# Mutants of a minibinder against a Streptomyces I36 protein

The target was a Streptomyces protein of peptidase inhibitor family I36, and the sequence used may represent one domain of it. Its binding site was made mostly of loops, with some strand residues. All structures and binding effects described here were computed, and none was measured.

Target sequence: MTSTRNSRIAAMAAGGVLALTAALGSGAGAASAGERAWAGCERGEICVYSGPGGTGTRCDWYPDDPDWLTGAETCTIRVRSIWNNGEAGGFDDVKFYFDTDYRNYYACARNQWRGETGPDAGVKLRSHRWSKTC

Starting minibinder, 77 residues: SYIDAVKDEDPEIYELMKAIQSGSSSSKEEDLKAIKAKAKEYQKIVDKAGESVSEELREAYNAMRILLDENGVDPDQ

Backbone model:
């Protein structure tokens, strides 16, 4: 029963603020498939992955993206893990949304947070925005 | 499981969601309709409170949306 709030948030990865789940919750099979965990997430970027623990297909951005399915960079994955590798500063947290144009708020990744969304099938998201706070 | 967020908020809906995930629902269509109706109730609260709604309520709402989407049900219709 220790850290009941933190444990519930970590175990339920569908929460408003993504909690640290570094120890468990990862899909062991996908993470151990021989790819480097968290590969390709450059400093300053928000990165999402189709596999647990920073594995699988990656989408990454520096700026906000109001529609993941259009524009020069498209992202069609279901998100299983996230790394906010943004630089510390004013707008260094990232909010994710189920719909385009920052509608239907899903959750926020604080600066340097990385962890998993929770659902085995991943979460389908359509926009994200940098924010001063979660 | 992500649906555990619903357990304390609405245990009856939680049981329906568990049944759907495990494939043991005896009337999946009716269960999904009940879950959608509950999600719409939560949506009204979330729409009014915005991003300041409690983490518990948002997590439960998110879980219902995710499960509905996984089963081909548009939570916004």
């Amino acid at each position: 029963m220790t850290s009941t709030r933190n444990s519930r948030i970590a175990a339920m990865a569908a929460g408003g603020v993504l909690a640290l789940t570094a120890a468990l919750g990862s899909g062991a099979g996908a993470a151990s498939a021989g790819e480097r965990a968290w590969a390709g997430c450059e400093r300053g970027e928000i990165c999402v992955y189709s596999g647990p623990g920073g594995t699988g297909t990656r989408c990454d951005w520096y700026p906000d993206d109001p529609d993941w399915l259009t524009g020069a960079e498209t992202c069609t994955i279901r998100v299983r893990s996230i790394w906010n590798n943004g630089e510390a500063g004013g707008f260094d947290d990232v909010k994710f949304y189920f719909d385009t144009d920052y509608r239907n708020y899903y959750a926020c990744a604080r600066n340097q947070w990385r962890g998993e969304t929770g659902p085995d099938a991943g979460v389908k998201l359509r926009s994200h925005r940098w924010s001063k706070t979660c | 499981s992500y649906i555990d967020a619903v357990k304390d908020e609405d245990p009856e809906i939680y049981e329906l969601m568990k049944a759907i995930q495990s494939g043991s629902s005896s009337s999946k269509e009716e269960d999904l309709k009940a879950i959608k109706a509950k999600a719409k109730e939560y949506q009204k609260i979330v729409d009014k409170a915005g991003e300041s709604v409690s983490e518990e309520l948002r997590e439960a709402y998110n879980a219902m949306r995710i499960l509905l989407d996984e089963n081909g049900v548009d939570p916004d219709q």

The starting binder met the target mainly through helix 4, which lay against target Phe98, Tyr105 and Tyr106 and reached Arg78, Pro119 and Val123. Binder Tyr2, in helix 1, also rested on Pro119, and binder Glu51 formed a salt bridge with target Lys95. Each mutant was made from, and compared with, the best design up to that point, called the baseline.

## The surface around target Phe98 and Asn104

Mutating binder Arg65 to Tyr, in helix 4, improved predicted binding. Both side chains packed against target Phe98, and the binder shifted its position. An uncharged aromatic ring may have suited the phenylalanine better than a flexible, charged side chain. This mutant became the baseline.

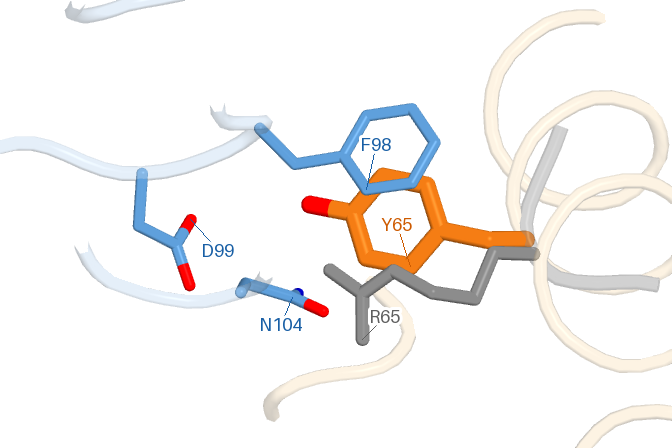
Binder Arg65 to Tyr near target Phe98, Asp99 and Asn104, with the old side chain gray, the new one orange and target residues blue. Throughout, dashed lines are the polar contacts of just the one model drawn; only those that persist from model to model count as bonds in the text.

Changing binder Gln43 to Glu, in helix 3, greatly reduced predicted binding. Gln43 had only grazed target Asn104, yet the mutant had no reliable placement on the target. The added negative charge may have been unwelcome, but so light a contact did not explain the size of the effect. Gln43 was kept.

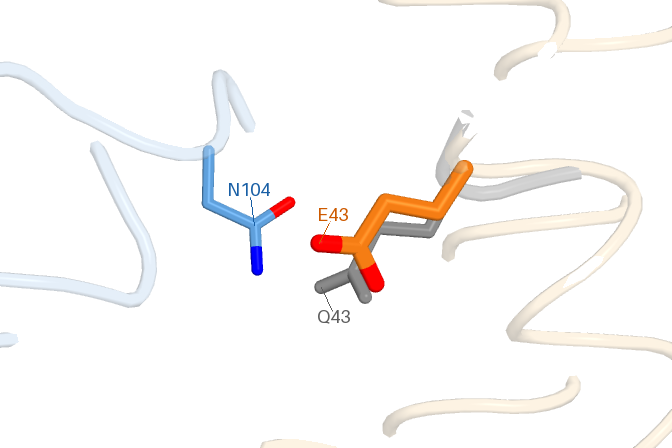
Binder Gln43 to Glu beside target Asn104, with the mutant laid onto the earlier pose.

With binder Glu12 to Asp and Tyr65 to Phe together, predicted binding fell sharply. Position 12, in helix 2, made no lasting target contact in either form, and Phe65 still lay against target Phe98. Loss of the tyrosine hydroxyl or an effect within the binder could have been responsible, but the contacts revealed no cause. Neither mutation was retained.

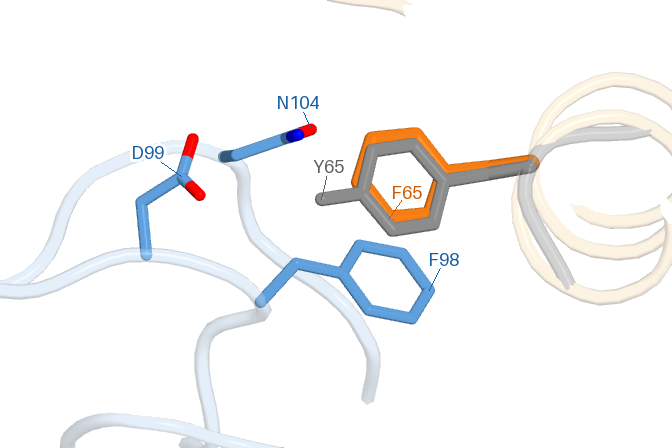
Binder Tyr65 to Phe near target Phe98, Asp99 and Asn104.

## Helix 4 from target Tyr105 to Arg78

The pair Arg58 to Lys and Tyr61 to Ala in the binder strongly reduced predicted binding. Arg58 had rested on target Tyr105, while Tyr61 had packed against and hydrogen-bonded to target Asn104. Lysine preserved the charge, but alanine removed both a ring and a hydroxyl, a plausible though unisolated cause. No dependable complex was modelled, and the baseline stood.

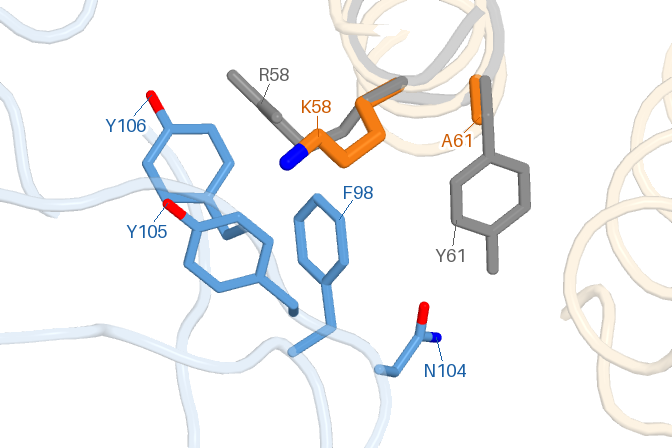
Binder Arg58 to Lys and Tyr61 to Ala near target Phe98, Asn104, Tyr105 and Tyr106, laid onto the earlier pose.

Binder Gln43 to Thr, combined with Asp69 to Tyr, lowered predicted binding by a large margin. Gln43 had sat at the fringe of target Asn104, and Asp69, in helix 4, had formed a salt bridge with target Arg78. Tyrosine could not supply that negative charge, although the mutation at position 43 may also have contributed. The mutant's position was uncertain, and it was set aside.

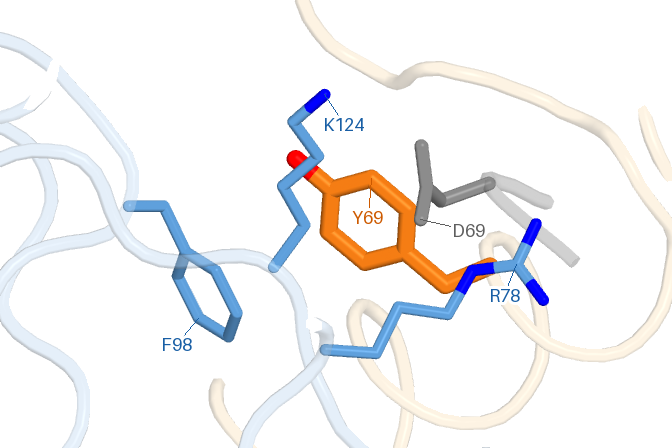
Binder Asp69 to Tyr near target Arg78, Phe98 and Lys124.

When binder Arg58 was changed to Tyr and Glu70 to Phe, predicted binding was much reduced. The original helix 4 residues had packed against target Tyr105 and Ala121, respectively. Either rigid ring may have been harder to accommodate than the flexible side chain it replaced, but the mutant gave no clear binding mode in which to check this. The baseline was retained.

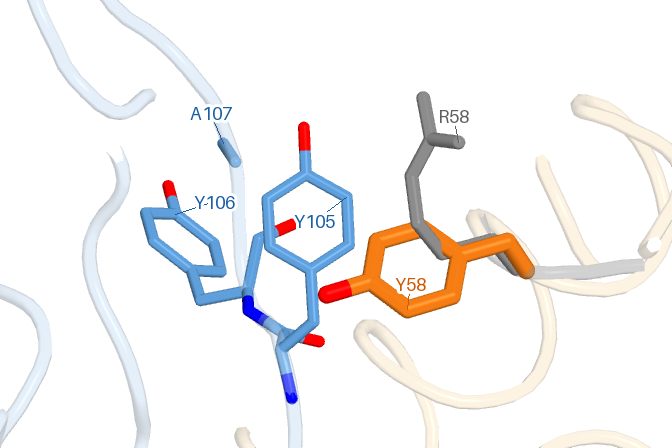
Binder Arg58 to Tyr near target Tyr105, Tyr106 and Ala107, laid onto the earlier pose.

## The region by target Ala14 and Tyr105

Binder Glu55 to Ser with Arg58 to Gln, both in helix 4, improved predicted binding. Glu55 had made no consistent target contact, whereas Ser55 brushed target Gly15. Gln58 kept the packing on target Tyr105 and hydrogen-bonded to its backbone, a bond that Arg58 had made in the starting design but not in the baseline. The binder shifted, and its Glu59 came to rest on target Ala14. The neutral amide plausibly suited the backbone, although the two mutations were not separated. Both entered the baseline.

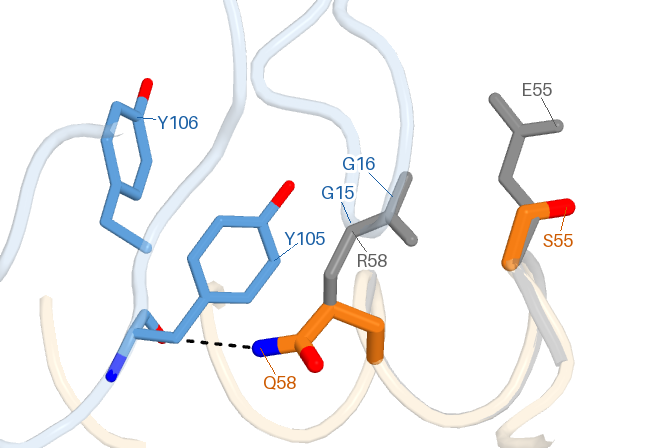
Binder Arg58 to Gln and Glu55 to Ser near target Gly15, Tyr105 and Tyr106, with the old binder laid onto the new pose.

Changing binder Glu59 to Tyr and Tyr61 to Gln reduced predicted binding severely. Glu59 had packed on target Ala14, and Tyr61 had both packed on and hydrogen-bonded to target Asn104. Glutamine can form hydrogen bonds but lacks the ring's broad surface, and a tyrosine at position 59 may have crowded the target loop. The mutant could not be placed with confidence and was dropped.

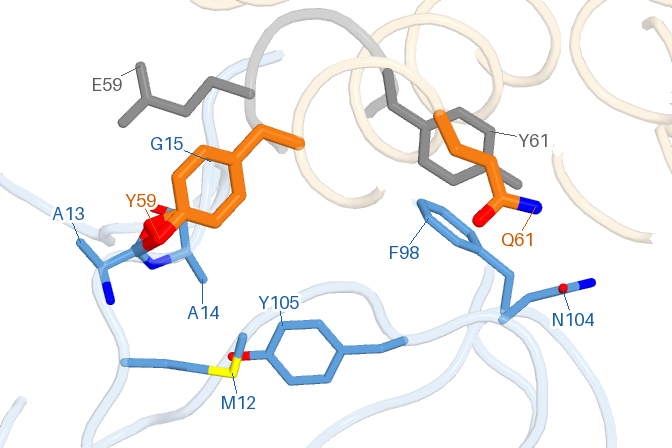
Binder Glu59 to Tyr and Tyr61 to Gln near target Ala14, Phe98, Asn104 and Tyr105.

For binder Gln58 to Arg together with Glu59 to Asn, the result was a large reduction in predicted binding. The binder took a different pose, trading these positions' contacts with target Tyr105 and Ala14 for another surface. Arg58 packed on target Asp64, Phe91 and Trp130 and hydrogen-bonded to the Trp130 backbone, but lay near the like charge of target Arg129. Asn59 packed on target Pro63 and Asp64 and bonded to the Asp64 backbone. Earlier designs had held the original site with Arg58, so arginine alone seemed an unlikely explanation for the move. The pair was not kept.

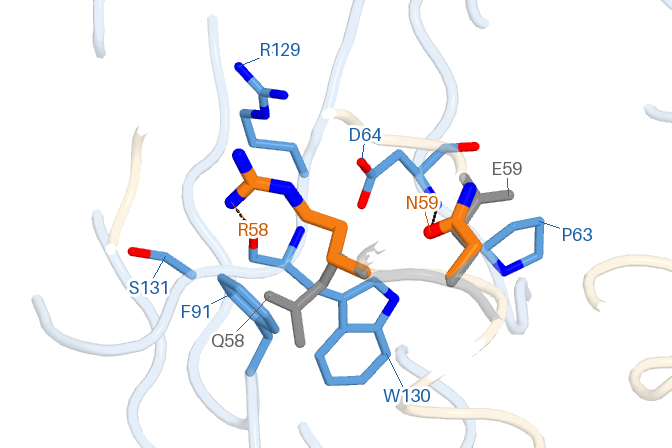
Binder Gln58 to Arg and Glu59 to Asn near target Pro63, Asp64, Phe91, Arg129 and Trp130, with the old binder laid onto the new pose.

## Target Pro119 and the Tyr105–Tyr106 backbone

Mutating binder Tyr2 to Lys greatly reduced predicted binding. The tyrosine had lain against target Pro119, a common pairing in which an aromatic face covers the proline ring. A flexible, charged lysine was probably a poor substitute there, and no convincing complex emerged. Tyr2 stayed.

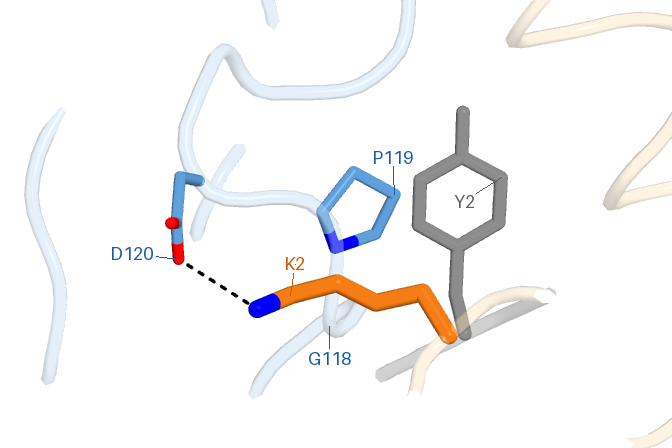
Binder Tyr2 to Lys near target Gly118, Pro119 and Asp120.

Binder Tyr2 to Trp plus Gln58 to Asn left predicted binding far below the baseline. Trp2 still packed on target Pro119. Asn58, one methylene shorter than glutamine, lost the hydrogen bond to the target Tyr105 backbone and only skimmed Tyr105 and Tyr106. The binder shifted, and its Glu59 left target Ala14. Insufficient reach at position 58 was a reasonable inference, though the larger ring may have contributed. Neither mutation was carried forward.

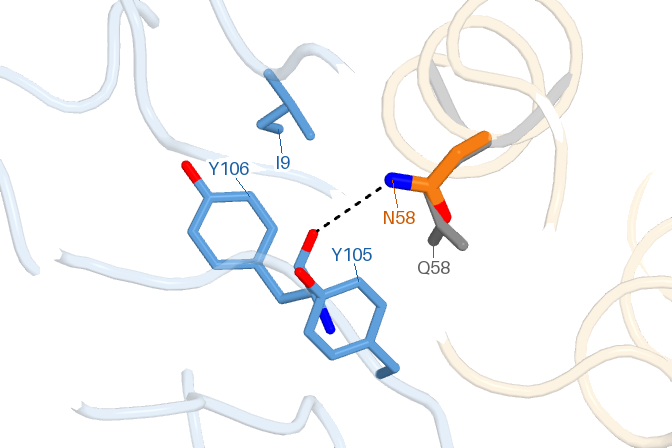
Binder Gln58 to Asn near target Ile9, Tyr105 and Tyr106, with the old binder laid onto the new pose.

After binder Asn62 to Trp and Asp76 to His were introduced, predicted binding dropped steeply. Asn62, in helix 4, had packed against target Phe98 and Tyr106 and hydrogen-bonded to the Tyr106 backbone. Asp76, in a loop, had sat near the like charge of target Asp99. Any relief of that repulsion may have been outweighed by putting a bulky indole in place of a small amide. The mutant lacked a well-defined pose and was discarded.

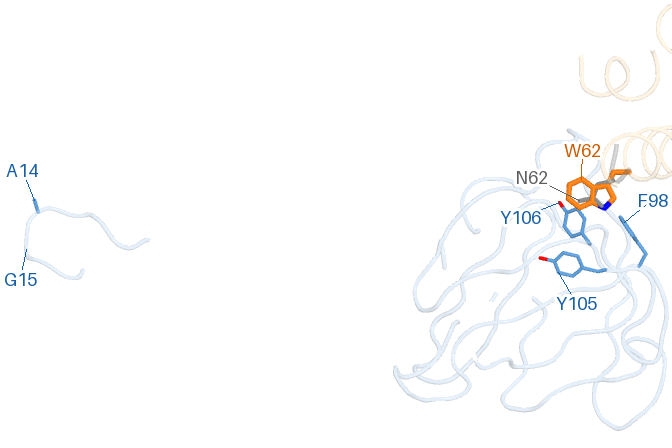
Binder Asn62 to Trp near target Ala14, Phe98, Tyr105 and Tyr106.

Combining binder Tyr2 to Ile with Gln58 to Asn also greatly reduced predicted binding. The mutations replaced the ring on target Pro119 and shortened the side chain that had reached the target Tyr105 backbone. With no reliable placement for the mutant, their contributions could not be told apart. The baseline remained as before.

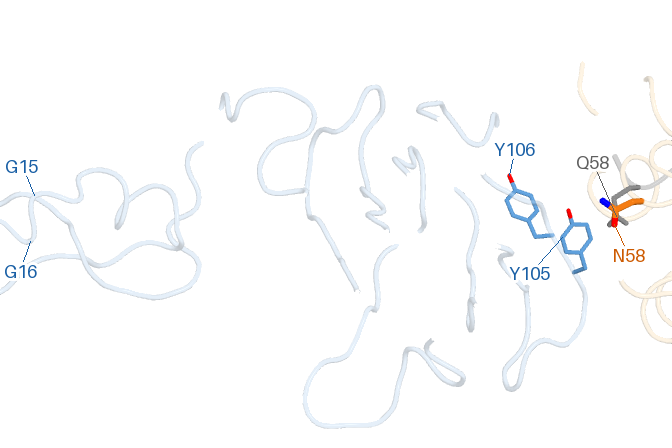
Binder Gln58 to Asn near target Gly15, Gly16, Tyr105 and Tyr106.

## Target Phe98 and the neighboring loops

The single binder mutation Tyr65 to Ala caused a large reduction in predicted binding. Ala65 still touched target Phe98, and binder Tyr61 gained contact with that ring, while binder Glu59 lost target Ala14. A methyl group apparently could not replace the tyrosine, even with help from a neighbor. Tyr65 was retained.

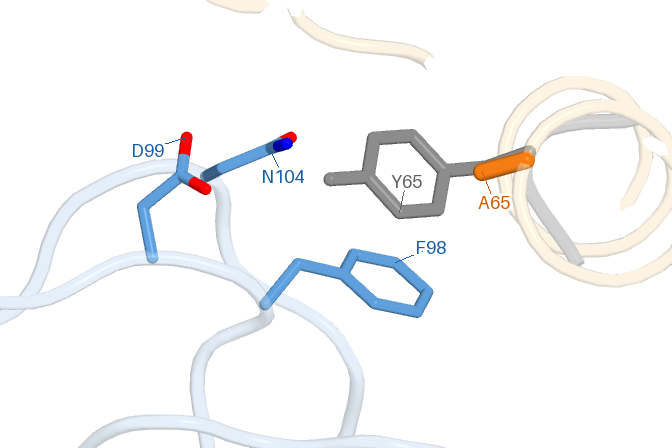
Binder Tyr65 to Ala near target Phe98, Asp99 and Asn104.

With binder Glu70 to Ile and Asp76 to Asn, predicted binding was improved. Glu70 had only lightly touched target Arg78, Pro119, Ala121 and Gly122, whereas Ile70 packed against Ala121. Asn76 replaced the like-charge approach to target Asp99 with a hydrogen bond, and binder Tyr61 gained packing on target Phe98. A nonpolar partner for alanine and a neutral donor for aspartate were both plausible benefits, but neither was tested alone. This mutant became the baseline.

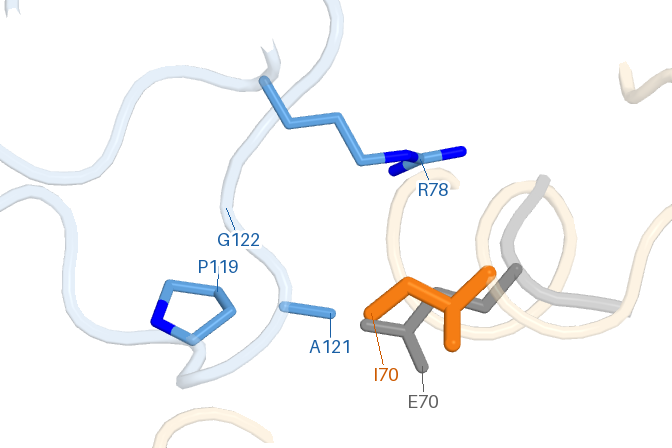
Binder Glu70 to Ile near target Arg78, Pro119, Ala121 and Gly122.

Binder Tyr2 to Ala and Tyr65 to Ile together reduced predicted binding. Ala2 had no stable contact with target Pro119, while Ile65 still packed on target Phe98. As the binder shifted, its Gln43 packed on and hydrogen-bonded to target Asn104, and its Asp47 bonded to the Asn104 backbone. However, binder Tyr61 and Asn76 lost their hydrogen bonds to target Asn104 and Asp99, and binder Asp69 lost a salt bridge with target Lys124. The new contacts seemingly offered only partial compensation, and both tyrosines were kept.

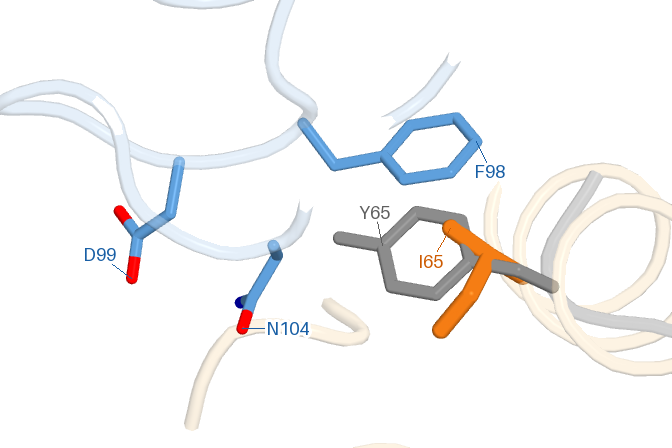
Binder Tyr65 to Ile near target Phe98, Asp99 and Asn104.

Changing binder Asn62 to Ile sharply reduced predicted binding. Isoleucine kept the packing on target Phe98 and Tyr106, but its side chain could not hydrogen-bond to the Tyr106 backbone. The binder shifted, bringing its Ser55 against target Arg5 and its Ile66 against Tyr106. Binder Gln58 lost both its bond and its packing with target Tyr105, and binder Tyr61 left Phe98. These changes suggested that the Asn62 amide helped hold helix 4 in register, which would also fit the tryptophan result. Asn62 stayed.

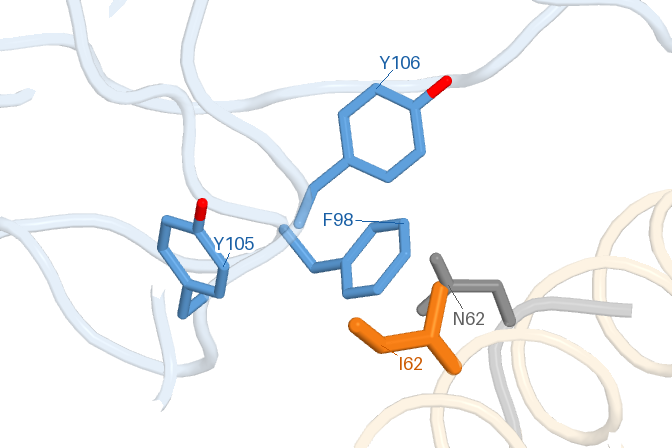
Binder Asn62 to Ile near target Phe98, Tyr105 and Tyr106.

## The resulting interface

The best design carried Glu55 to Ser, Arg58 to Gln, Arg65 to Tyr, Glu70 to Ile and Asp76 to Asn. Its predicted binding was greatly improved over the start, and its interface was modelled with confidence.

Best design: SYIDAVKDEDPEIYELMKAIQSGSSSSKEEDLKAIKAKAKEYQKIVDKAGESVSSELQEAYNAMYILLDINGVDPNQ

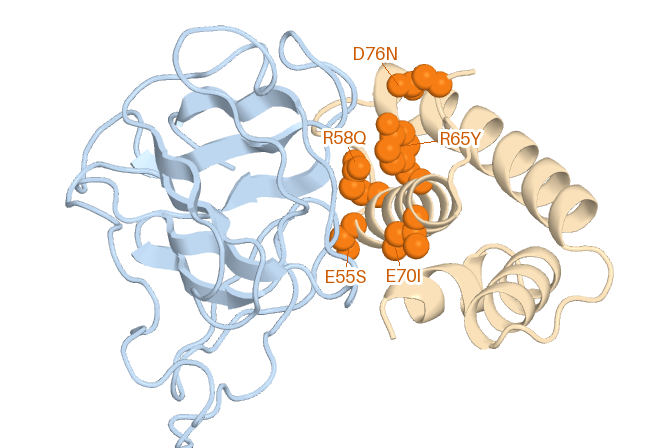
The whole final complex, with the target pale blue, the binder pale orange and side chains that differ from the start as orange spheres.

The predictions favored a helix that surrounded target Phe98 with binder Tyr61, Asn62, Tyr65 and Ile66 while hydrogen-bonding to the nearby target backbone. Single mutations most directly supported tyrosine at binder position 65, asparagine at 62 for the Tyr106 backbone, tyrosine at 2 on Pro119, and glutamine over glutamate at 43. Paired mutations favored glutamine at 58 for the Tyr105 backbone and tyrosine at 61 for Asn104, with less certainty about individual contributions.

Around this core, the favored design set acidic side chains against positive target residues: Asp69 with Arg78 and Lys124, and Glu51 with Lys95. Binder Ser55 and Glu59 rested on target Ala14, nonpolar Ile70 met target Ala121, and neutral Asn76 faced target Asp99.

The predictions argued against stripping away the interface tyrosines or exchanging the backbone-binding amides for shorter or nonpolar side chains. Mutants with new aromatic rings at binder positions 58, 59, 62, 69 or 70 were also disfavored, though each carried a second mutation. Overall, the predictions favored nonpolar packing combined with well-placed hydrogen bonds over added bulk or hydrophobicity alone.